# Reshaping a helical minibinder against a bacterial HEPN domain

The surface covered by this minibinder was a mostly helical face of a bacterial HEPN domain-containing protein. Aromatic and aliphatic side chains lay across it, interspersed with polar groups and bordered by arginines. The binder, 65 residues long, rested both of its helices against this face.

Target sequence: MTSAYDRWSEQAHYDLKTAQAMMESGRYLYVLFCCQQSVEKMLKALIAQRTQEFPPRLHNLIRLADAAGIKLEEDMADFLRELSAYYIQTRYPEEIADLSSQVKDRAAQEILTKTEGVILWLSSMK

Starting binder sequence: NKIKKGMKAIEKAIKSAEIQFWIVFRDLSDELDIDEQFELQRKMHDLIFDLNEEYKILEKIYEKQ

Structure prediction before any mutation:
Amino acid sequence: MTSAYDRWSEQAHYDLKTAQAMMESGRYLYVLFCCQQSVEKMLKALIAQRTQEFPPRLHNLIRLADAAGIKLEEDMADFLRELSAYYIQTRYPEEIADLSSQVKDRAAQEILTKTEGVILWLSSMK
Amino acid sequence: NKIKKGMKAIEKAIKSAEIQFWIVFRDLSDELDIDEQFELQRKMHDLIFDLNEEYKILEKIYEKQ
Repeated sequence: MTSAYDRWSEQAHYDLKTAQAMMESGRYLYVLFCCQQSVEKMLKALIAQRTQEFPPRLHNLIRLADAAGIKLEEDMADFLRELSAYYIQTRYPEEIADLSSQVKDRAAQEILTKTEGVILWLSSMK
Repeated sequence: NKIKKGMKAIEKAIKSAEIQFWIVFRDLSDELDIDEQFELQRKMHDLIFDLNEEYKILEKIYEKQ
């Protein structure tokens, strides 16, 4: 009998592990995708736990943090805005391809490291 | 070289799949229940991983030549 929190959190950690594996394989666009998904799912885990309702059908990480009742420090809020923008504002294949050409080894590693910190912090708030 | 041409074809397939998976999942995730969403995403991850492993195999063969 797995709680809603456990279901969302388990998948969030699966996404994070996938991002880590893809970082080693040089799949930097996919690292970015998995990082955004990991944070989204961890926020949805907290929302489900705290509201006892199905989480909002949103991809905006700031709005999800607000729904979870989480106070974000400025640096973390800036990072979550960046992740949200990559995911939400890239509507067409050519925009995603352009993003892919911009996200290289160093940028992907920075995003992954920040995501790991966010997931650890959110997990401590269970 | 046929091996190198195969490597380029696989790389192109991976890049195309990454972009398509991003779009498809973002557009469909709101319509899927939690189990359907997780199953689709796990299959997407597995496919990217498998293609990348095939690329690595060809790369090792190419480097031995």

At the start, the binder's first helix ran from target Arg27, past Tyr30 and Phe33, to the region around Tyr87 and Ile96 and the loop bearing Arg57. The second helix covered target Arg7, Trp8, Tyr14 and their neighbors.

Every structure and binding effect described here was computed, not measured. Each step introduced mutations into the baseline, the best binder up to that point, and was judged against it.

## 1. E18Q

Making E18Q in the binder's first helix raised predicted binding. Binder Glu18 had simply rested against target Tyr30. Glutamine kept that contact, reached target Leu29 and hydrogen-bonded to the backbone of Tyr30. A neutral amide probably suited these hydrophobic surroundings better than a charge, and it can donate a hydrogen bond, which a carboxylate cannot.

Elsewhere, binder Phe21 gained contact with target Tyr30, while binder Trp22 lost a hydrogen bond to target Thr90. E18Q became the baseline.

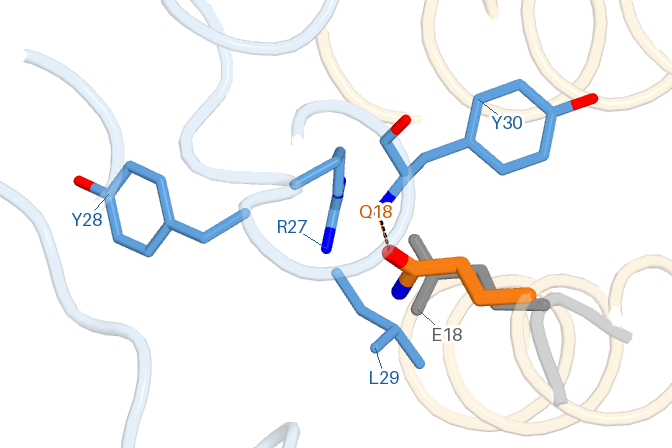
E18Q beside target Arg27, Tyr28, Leu29 and Tyr30, with the old side chain in gray, the new one in orange and target residues in blue. The close-ups each come from a single predicted structure, whose polar contacts are dashed; the text follows the consensus of the predictions, so the two can differ.

## 2. Q18V, F25Y, D30N and F38L

Against the target, the variant with Q18V, F25Y, D30N and F38L was predicted to perform far worse than the baseline. No reliable bound arrangement emerged, so only the old contacts could be read.

Binder Gln18 had bonded to the target's backbone, which a valine side chain cannot do. Binder Phe25 had lain against target Phe33 and Gln37, binder Asp30 had hydrogen-bonded to target Arg57 and His59, and binder Phe38 had covered target Arg7, Trp8, Gln11 and Lys41. With so much disturbed at once, no single mutation could be blamed, and all were dropped.

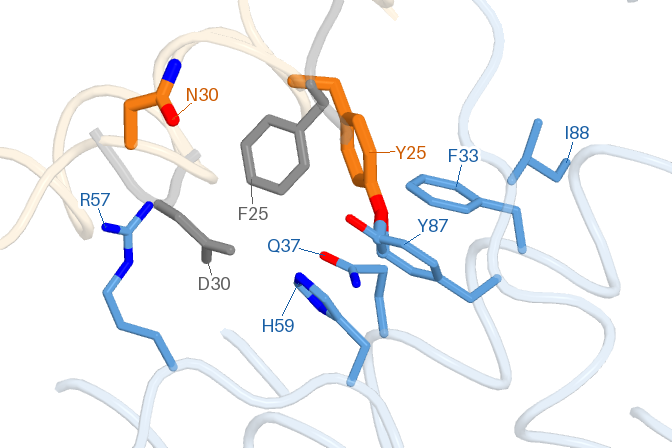
F25Y and D30N near target Phe33, Gln37, Arg57 and His59.

## 3. A13I, W22I, F49I and D50K

With A13I, W22I, F49I and D50K installed, the design was an equivalent binder in the prediction. Binder Trp22 had spread over target Leu29, Leu32, Phe33, Tyr86, Tyr87, Ile96 and Leu99, whereas isoleucine met only Leu29, Tyr30 and Phe33. Binder position 49 kept target Met22 but lost Ala21, and positions 13 and 50 made no lasting contact in either form.

The tryptophan's broad footprint thus appeared dispensable, although the other mutations could have offset a cost. The baseline stayed.

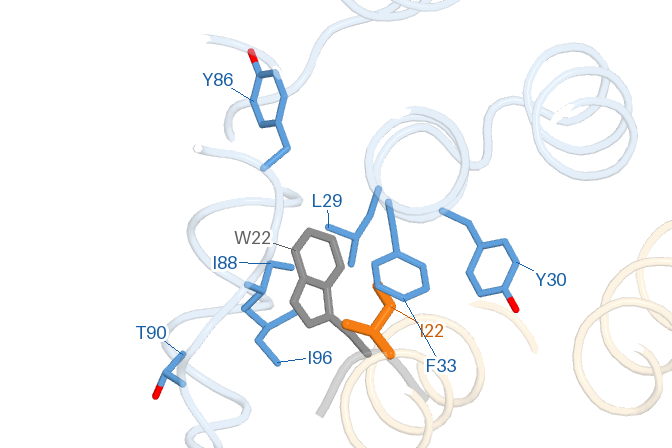
W22I among target Leu29, Tyr30, Phe33, Tyr86 and Ile96.

## 4. I19R

Making I19R sharply lowered predicted binding. Binder Ile19 had nestled against target Pro93, Ile96 and Ala97, and arginine retained only Pro93. These nonpolar side chains offer nothing to pair with a charge, so the likely cause was a long, charged residue displacing a compact hydrophobic one. Isoleucine was kept.

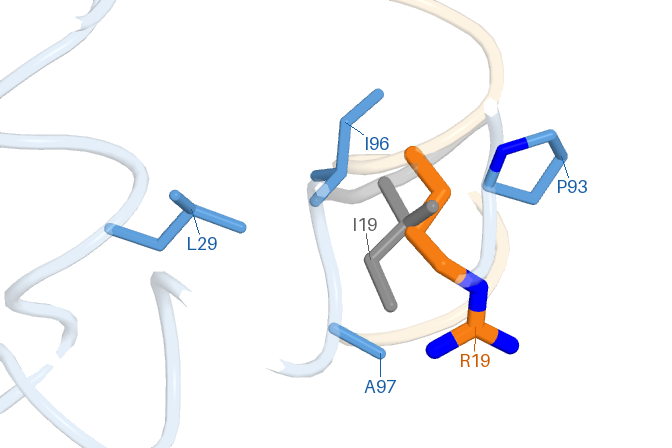
I19R facing target Pro93, Ile96 and Ala97.

## 5. I48V

The I48V variant performed worse than the baseline in the prediction. On the second helix, binder Ile48 had bridged target Met22 and Tyr30. Valine, one carbon shorter, reached only Tyr30, and binder Phe21 also lost touch with that ring. The extra carbon seemed necessary to fill this hydrophobic space, and the mutation was discarded.

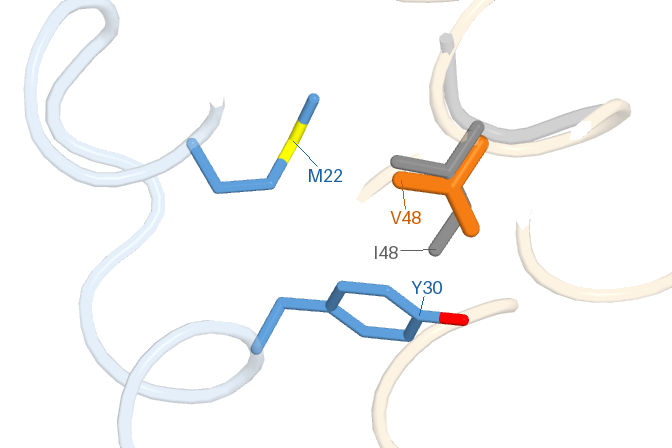
I48V next to target Met22 and Tyr30.

## 6. R26G

With R26G installed, the design was predicted to be a far inferior binder. Binder Arg26 had leaned on target Tyr87 and Arg91 and hydrogen-bonded to the backbone of Thr90 and Arg91. Glycine merely grazed Tyr87, though binder Ser29 gained a hydrogen bond to target His59.

In this baseline, the lost loop contacts may have mattered, as may glycine's tendency to loosen a helix. Arginine was retained.

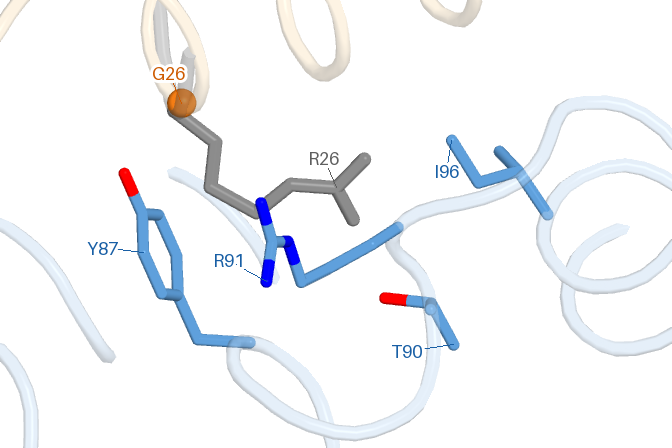
R26G near target Tyr87, Thr90 and Arg91.

## 7. E11D, W22I, Q41S and I57F

Making E11D, W22I, Q41S and I57F together raised predicted binding. Binder Asp11 preserved the salt bridge that glutamate had made with target Arg27. Binder Ile22 kept just Leu29 and Phe33 of the target residues under the tryptophan. Binder Ser41 gave up glutamine's hydrogen bonds to target Gln37 and Lys41 and only brushed the surface, while binder position 57 stayed clear of the interface.

Binder Arg26 also shifted, gaining a hydrogen bond to target Thr90 and releasing Arg91. Smaller side chains may have let the helices settle more comfortably, but the contacts did not clearly explain the gain, and no mutation could be credited alone. All four entered the baseline.

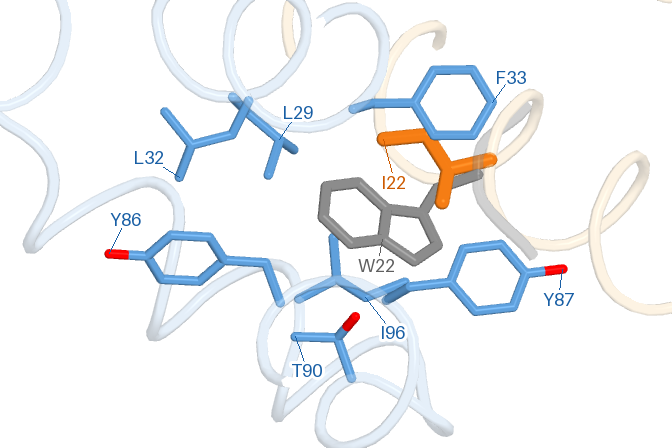
W22I amid target Leu29, Leu32, Phe33, Tyr86, Tyr87 and Ile96.

## 8. R26H

Against the target, the R26H variant was predicted to perform on par with the baseline. Binder Arg26 had hydrogen-bonded to the backbone of target Tyr87 and Thr90. Histidine lost those bonds but kept another to Thr90, and its ring lay against target Phe33, Tyr87, Thr90 and Arg91. Arginine's length and charge apparently were not required here. The baseline was unchanged.

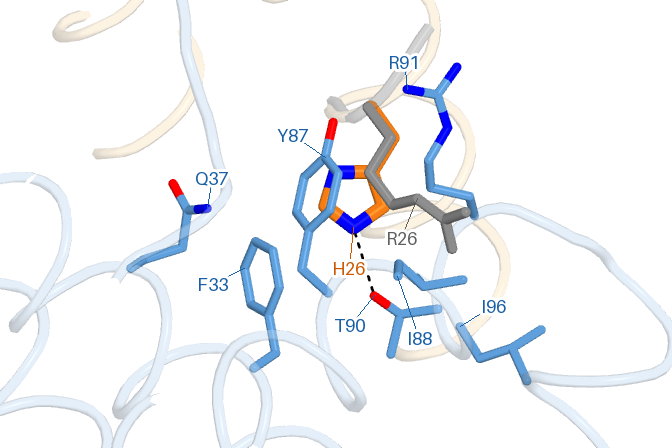
R26H among target Phe33, Tyr87, Thr90 and Arg91.

## 9. Y55H

With Y55H installed, the modelled design was an equivalent binder. Both tyrosine and histidine at binder position 55 only skimmed target Arg27. At the rim of the interface, the choice of ring probably mattered little, and tyrosine remained.

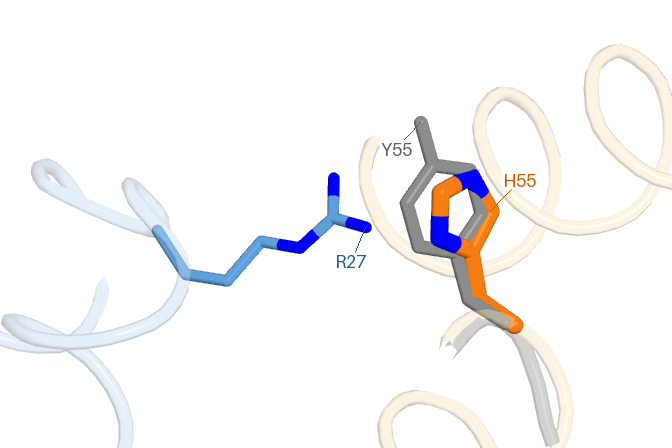
Y55H beside target Arg27.

## 10. I22A, F25N, R42Y and M44Q

Making I22A, F25N, R42Y and M44Q lowered predicted binding. Binder Ile22, Phe25 and Met44 had all pressed against target Phe33, and their replacements largely abandoned it. Binder Ile23 also lost target Pro93 and Ile96.

New hydrogen bonds formed, from binder Asn25 to target Gln37 and His59 and from binder Tyr42 to target Gln11, and binder Phe21 moved onto target Phe33. These gains apparently could not repay the lost hydrophobic cover, though the individual effects were inseparable. The set was dropped.

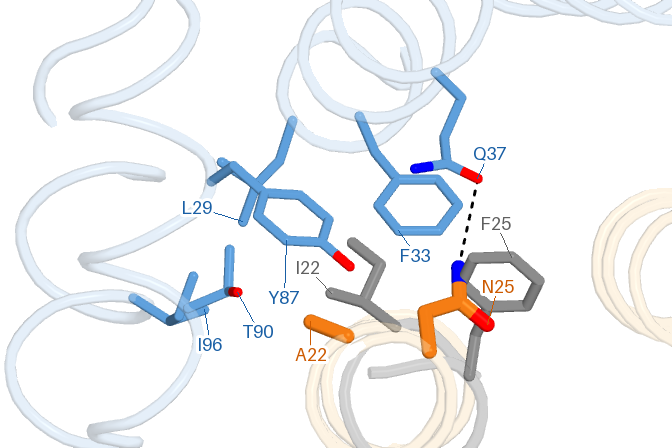
I22A and F25N around target Leu29, Phe33, Gln37 and Thr90.

## 11. R42K

The R42K variant matched the baseline in predicted performance. Lysine at binder position 42 lay against target Tyr14 as arginine had, suggesting that either long, basic side chain could cover the ring. Nearby, target Lys41 gained a hydrogen bond with binder Ser41 and lost contact with binder Phe38. Arginine stayed.

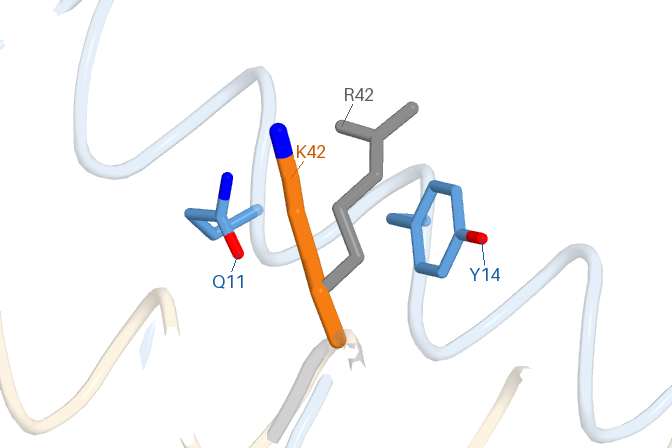
R42K near target Gln11 and Tyr14.

## 12. K43A

With K43A installed, the design was again predicted to be an equivalent binder. Neither residue at binder position 43 had any sustained contact with the target, and alanine sits well in helices, so there was probably little to lose or gain. The mutation was not carried forward.

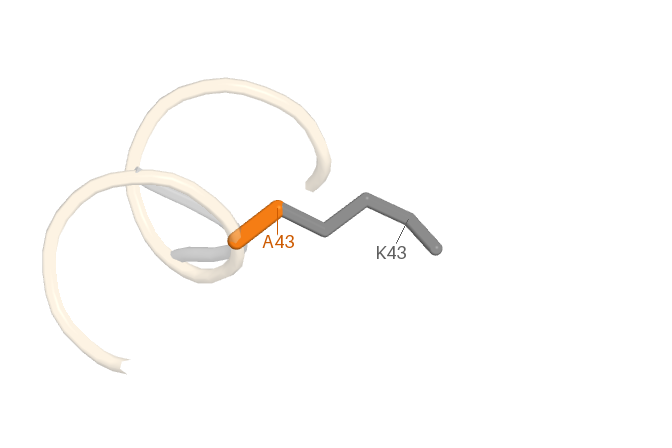
K43A, with no target residue close enough to be drawn.

## 13. I14D, I19V, I22V and D30R

Making I14D, I19V, I22V and D30R greatly reduced predicted binding. The complex could not be modelled with confidence, leaving the new contacts unknown.

Binder Ile14 had rested on target Arg27, Ile19 on target Ile96 and Ala97, and Ile22 on target Leu29 and Phe33. Each became smaller or charged. D30R also reversed a charge beside target Arg57 and His59, making repulsion plausible but unproven. The baseline held.

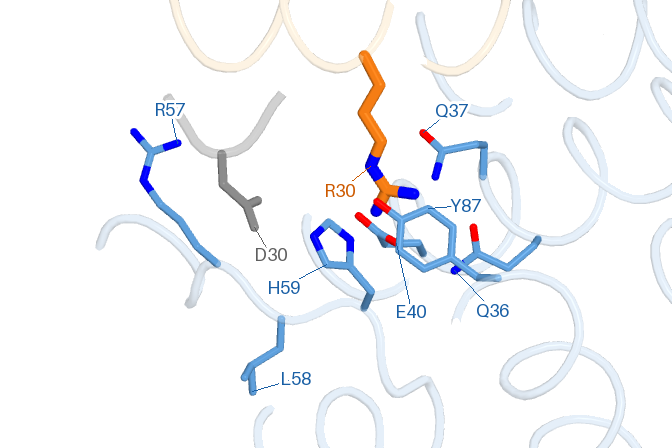
D30R laid onto the earlier design's pose, near target Glu40, Arg57, Leu58 and His59.

## 14. Q18D, R26E, F38Y and S41M

The variant with Q18D, R26E, F38Y and S41M was predicted to perform far worse than the baseline. Binder Asp18 lost target Leu29 and the bond to the Tyr30 backbone, reverting to the sparse contact of the original glutamate. Binder Glu26 touched only target Tyr87, without arginine's hydrogen bonds. Binder Tyr38 kept target Gln11 but left Arg7, Trp8 and Lys41.

Binder Met41 did reach target Phe33 and Gln37. Any of the losses could have outweighed that, and none of the mutations was kept.

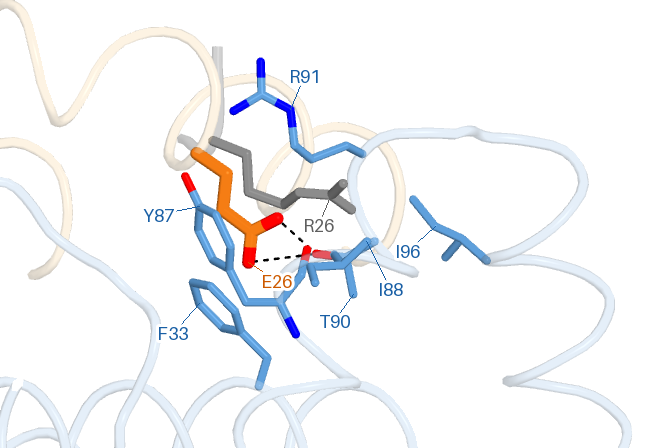
R26E near target Tyr87, Thr90 and Arg91.

## 15. R26G

With R26G installed in the current baseline, the prediction was for an equivalent binder. Glycine lost the hydrogen bonds of binder Arg26 and made only glancing contact with target Tyr87 and Arg91.

The same mutation had been very costly in step 6, and the contacts did not explain the difference. The mutations from step 7 may have made the binder less reliant on this position, a reminder that an effect seen in one background need not transfer to another. Arginine stayed.

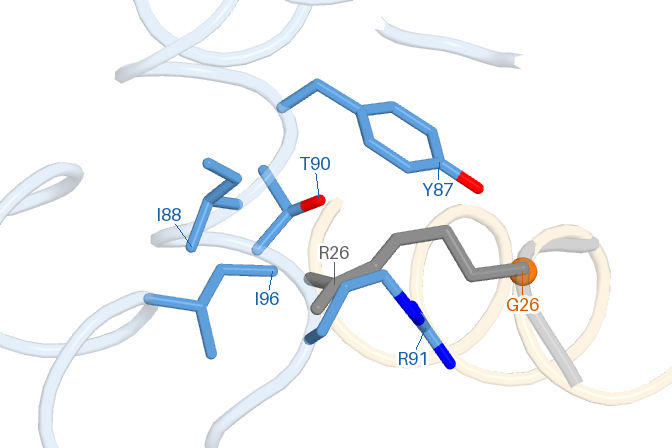
R26G beside target Tyr87, Thr90 and Arg91.

## 16. I19V

Making I19V left predicted binding about where it was. Binder Ile19 had touched target Ile96 and Ala97, and valine touched Pro93 and Ile96. Unlike arginine, it preserved a compact, nonpolar contact, which probably explained the tolerance. It also seemed unlikely to have caused the drop in step 13 by itself. Isoleucine was retained.

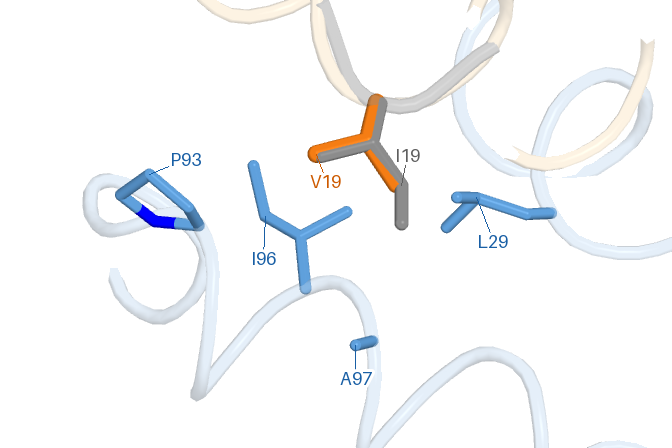
I19V facing target Pro93, Ile96 and Ala97.

## The resulting design and what the target favored

The best design was the baseline from step 7, carrying E11D, E18Q, W22I, Q41S and I57F. Its interface was modelled with confidence, and it was predicted to bind far better than the starting binder.

Final binder sequence: NKIKKGMKAIDKAIKSAQIQFIIVFRDLSDELDIDEQFELSRKMHDLIFDLNEEYKFLEKIYEKQ

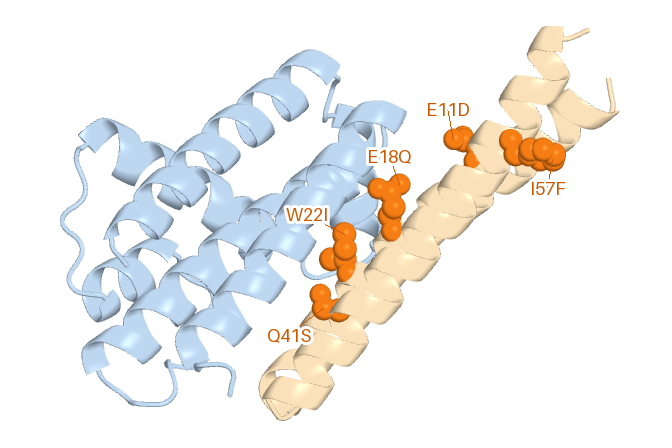
The whole final complex, with the target in pale blue, the binder in pale orange and side chains that differ from the start as orange spheres.

The clearest predicted preferences in the binder were a neutral amide at position 18 beside target Leu29 and Tyr30, isoleucine or valine at 19 against target Ile96, and isoleucine over valine at 48 to span target Met22 and Tyr30. Grouped mutations suggested keeping binder positions 22, 25 and 44 hydrophobic around target Phe33, with isoleucine sufficient at 22. They also suggested retaining binder Asp30 by the target's Arg57 loop and Phe38 over target Trp8. Binder position 26 depended on its background, with arginine the safer choice, while positions 42, 43 and 55 tolerated the substitutions tried.

Polar contacts framed this core: an acid at binder position 11 paired with target Arg27, binder Asp35 with target Arg7, binder His45 with target Asp15 and Tyr30, and binder Asn52 with target Ser25 and Arg27. The last three binder positions were never varied, so their importance was untested.

Overall, the predictions favored well-fitted hydrophobic side chains supported by these polar contacts. They argued against placing a charge on the target's Ile96 patch, shortening the reach to its Met22, or trading the hydrophobic cover of its Phe33 for hydrogen bonds.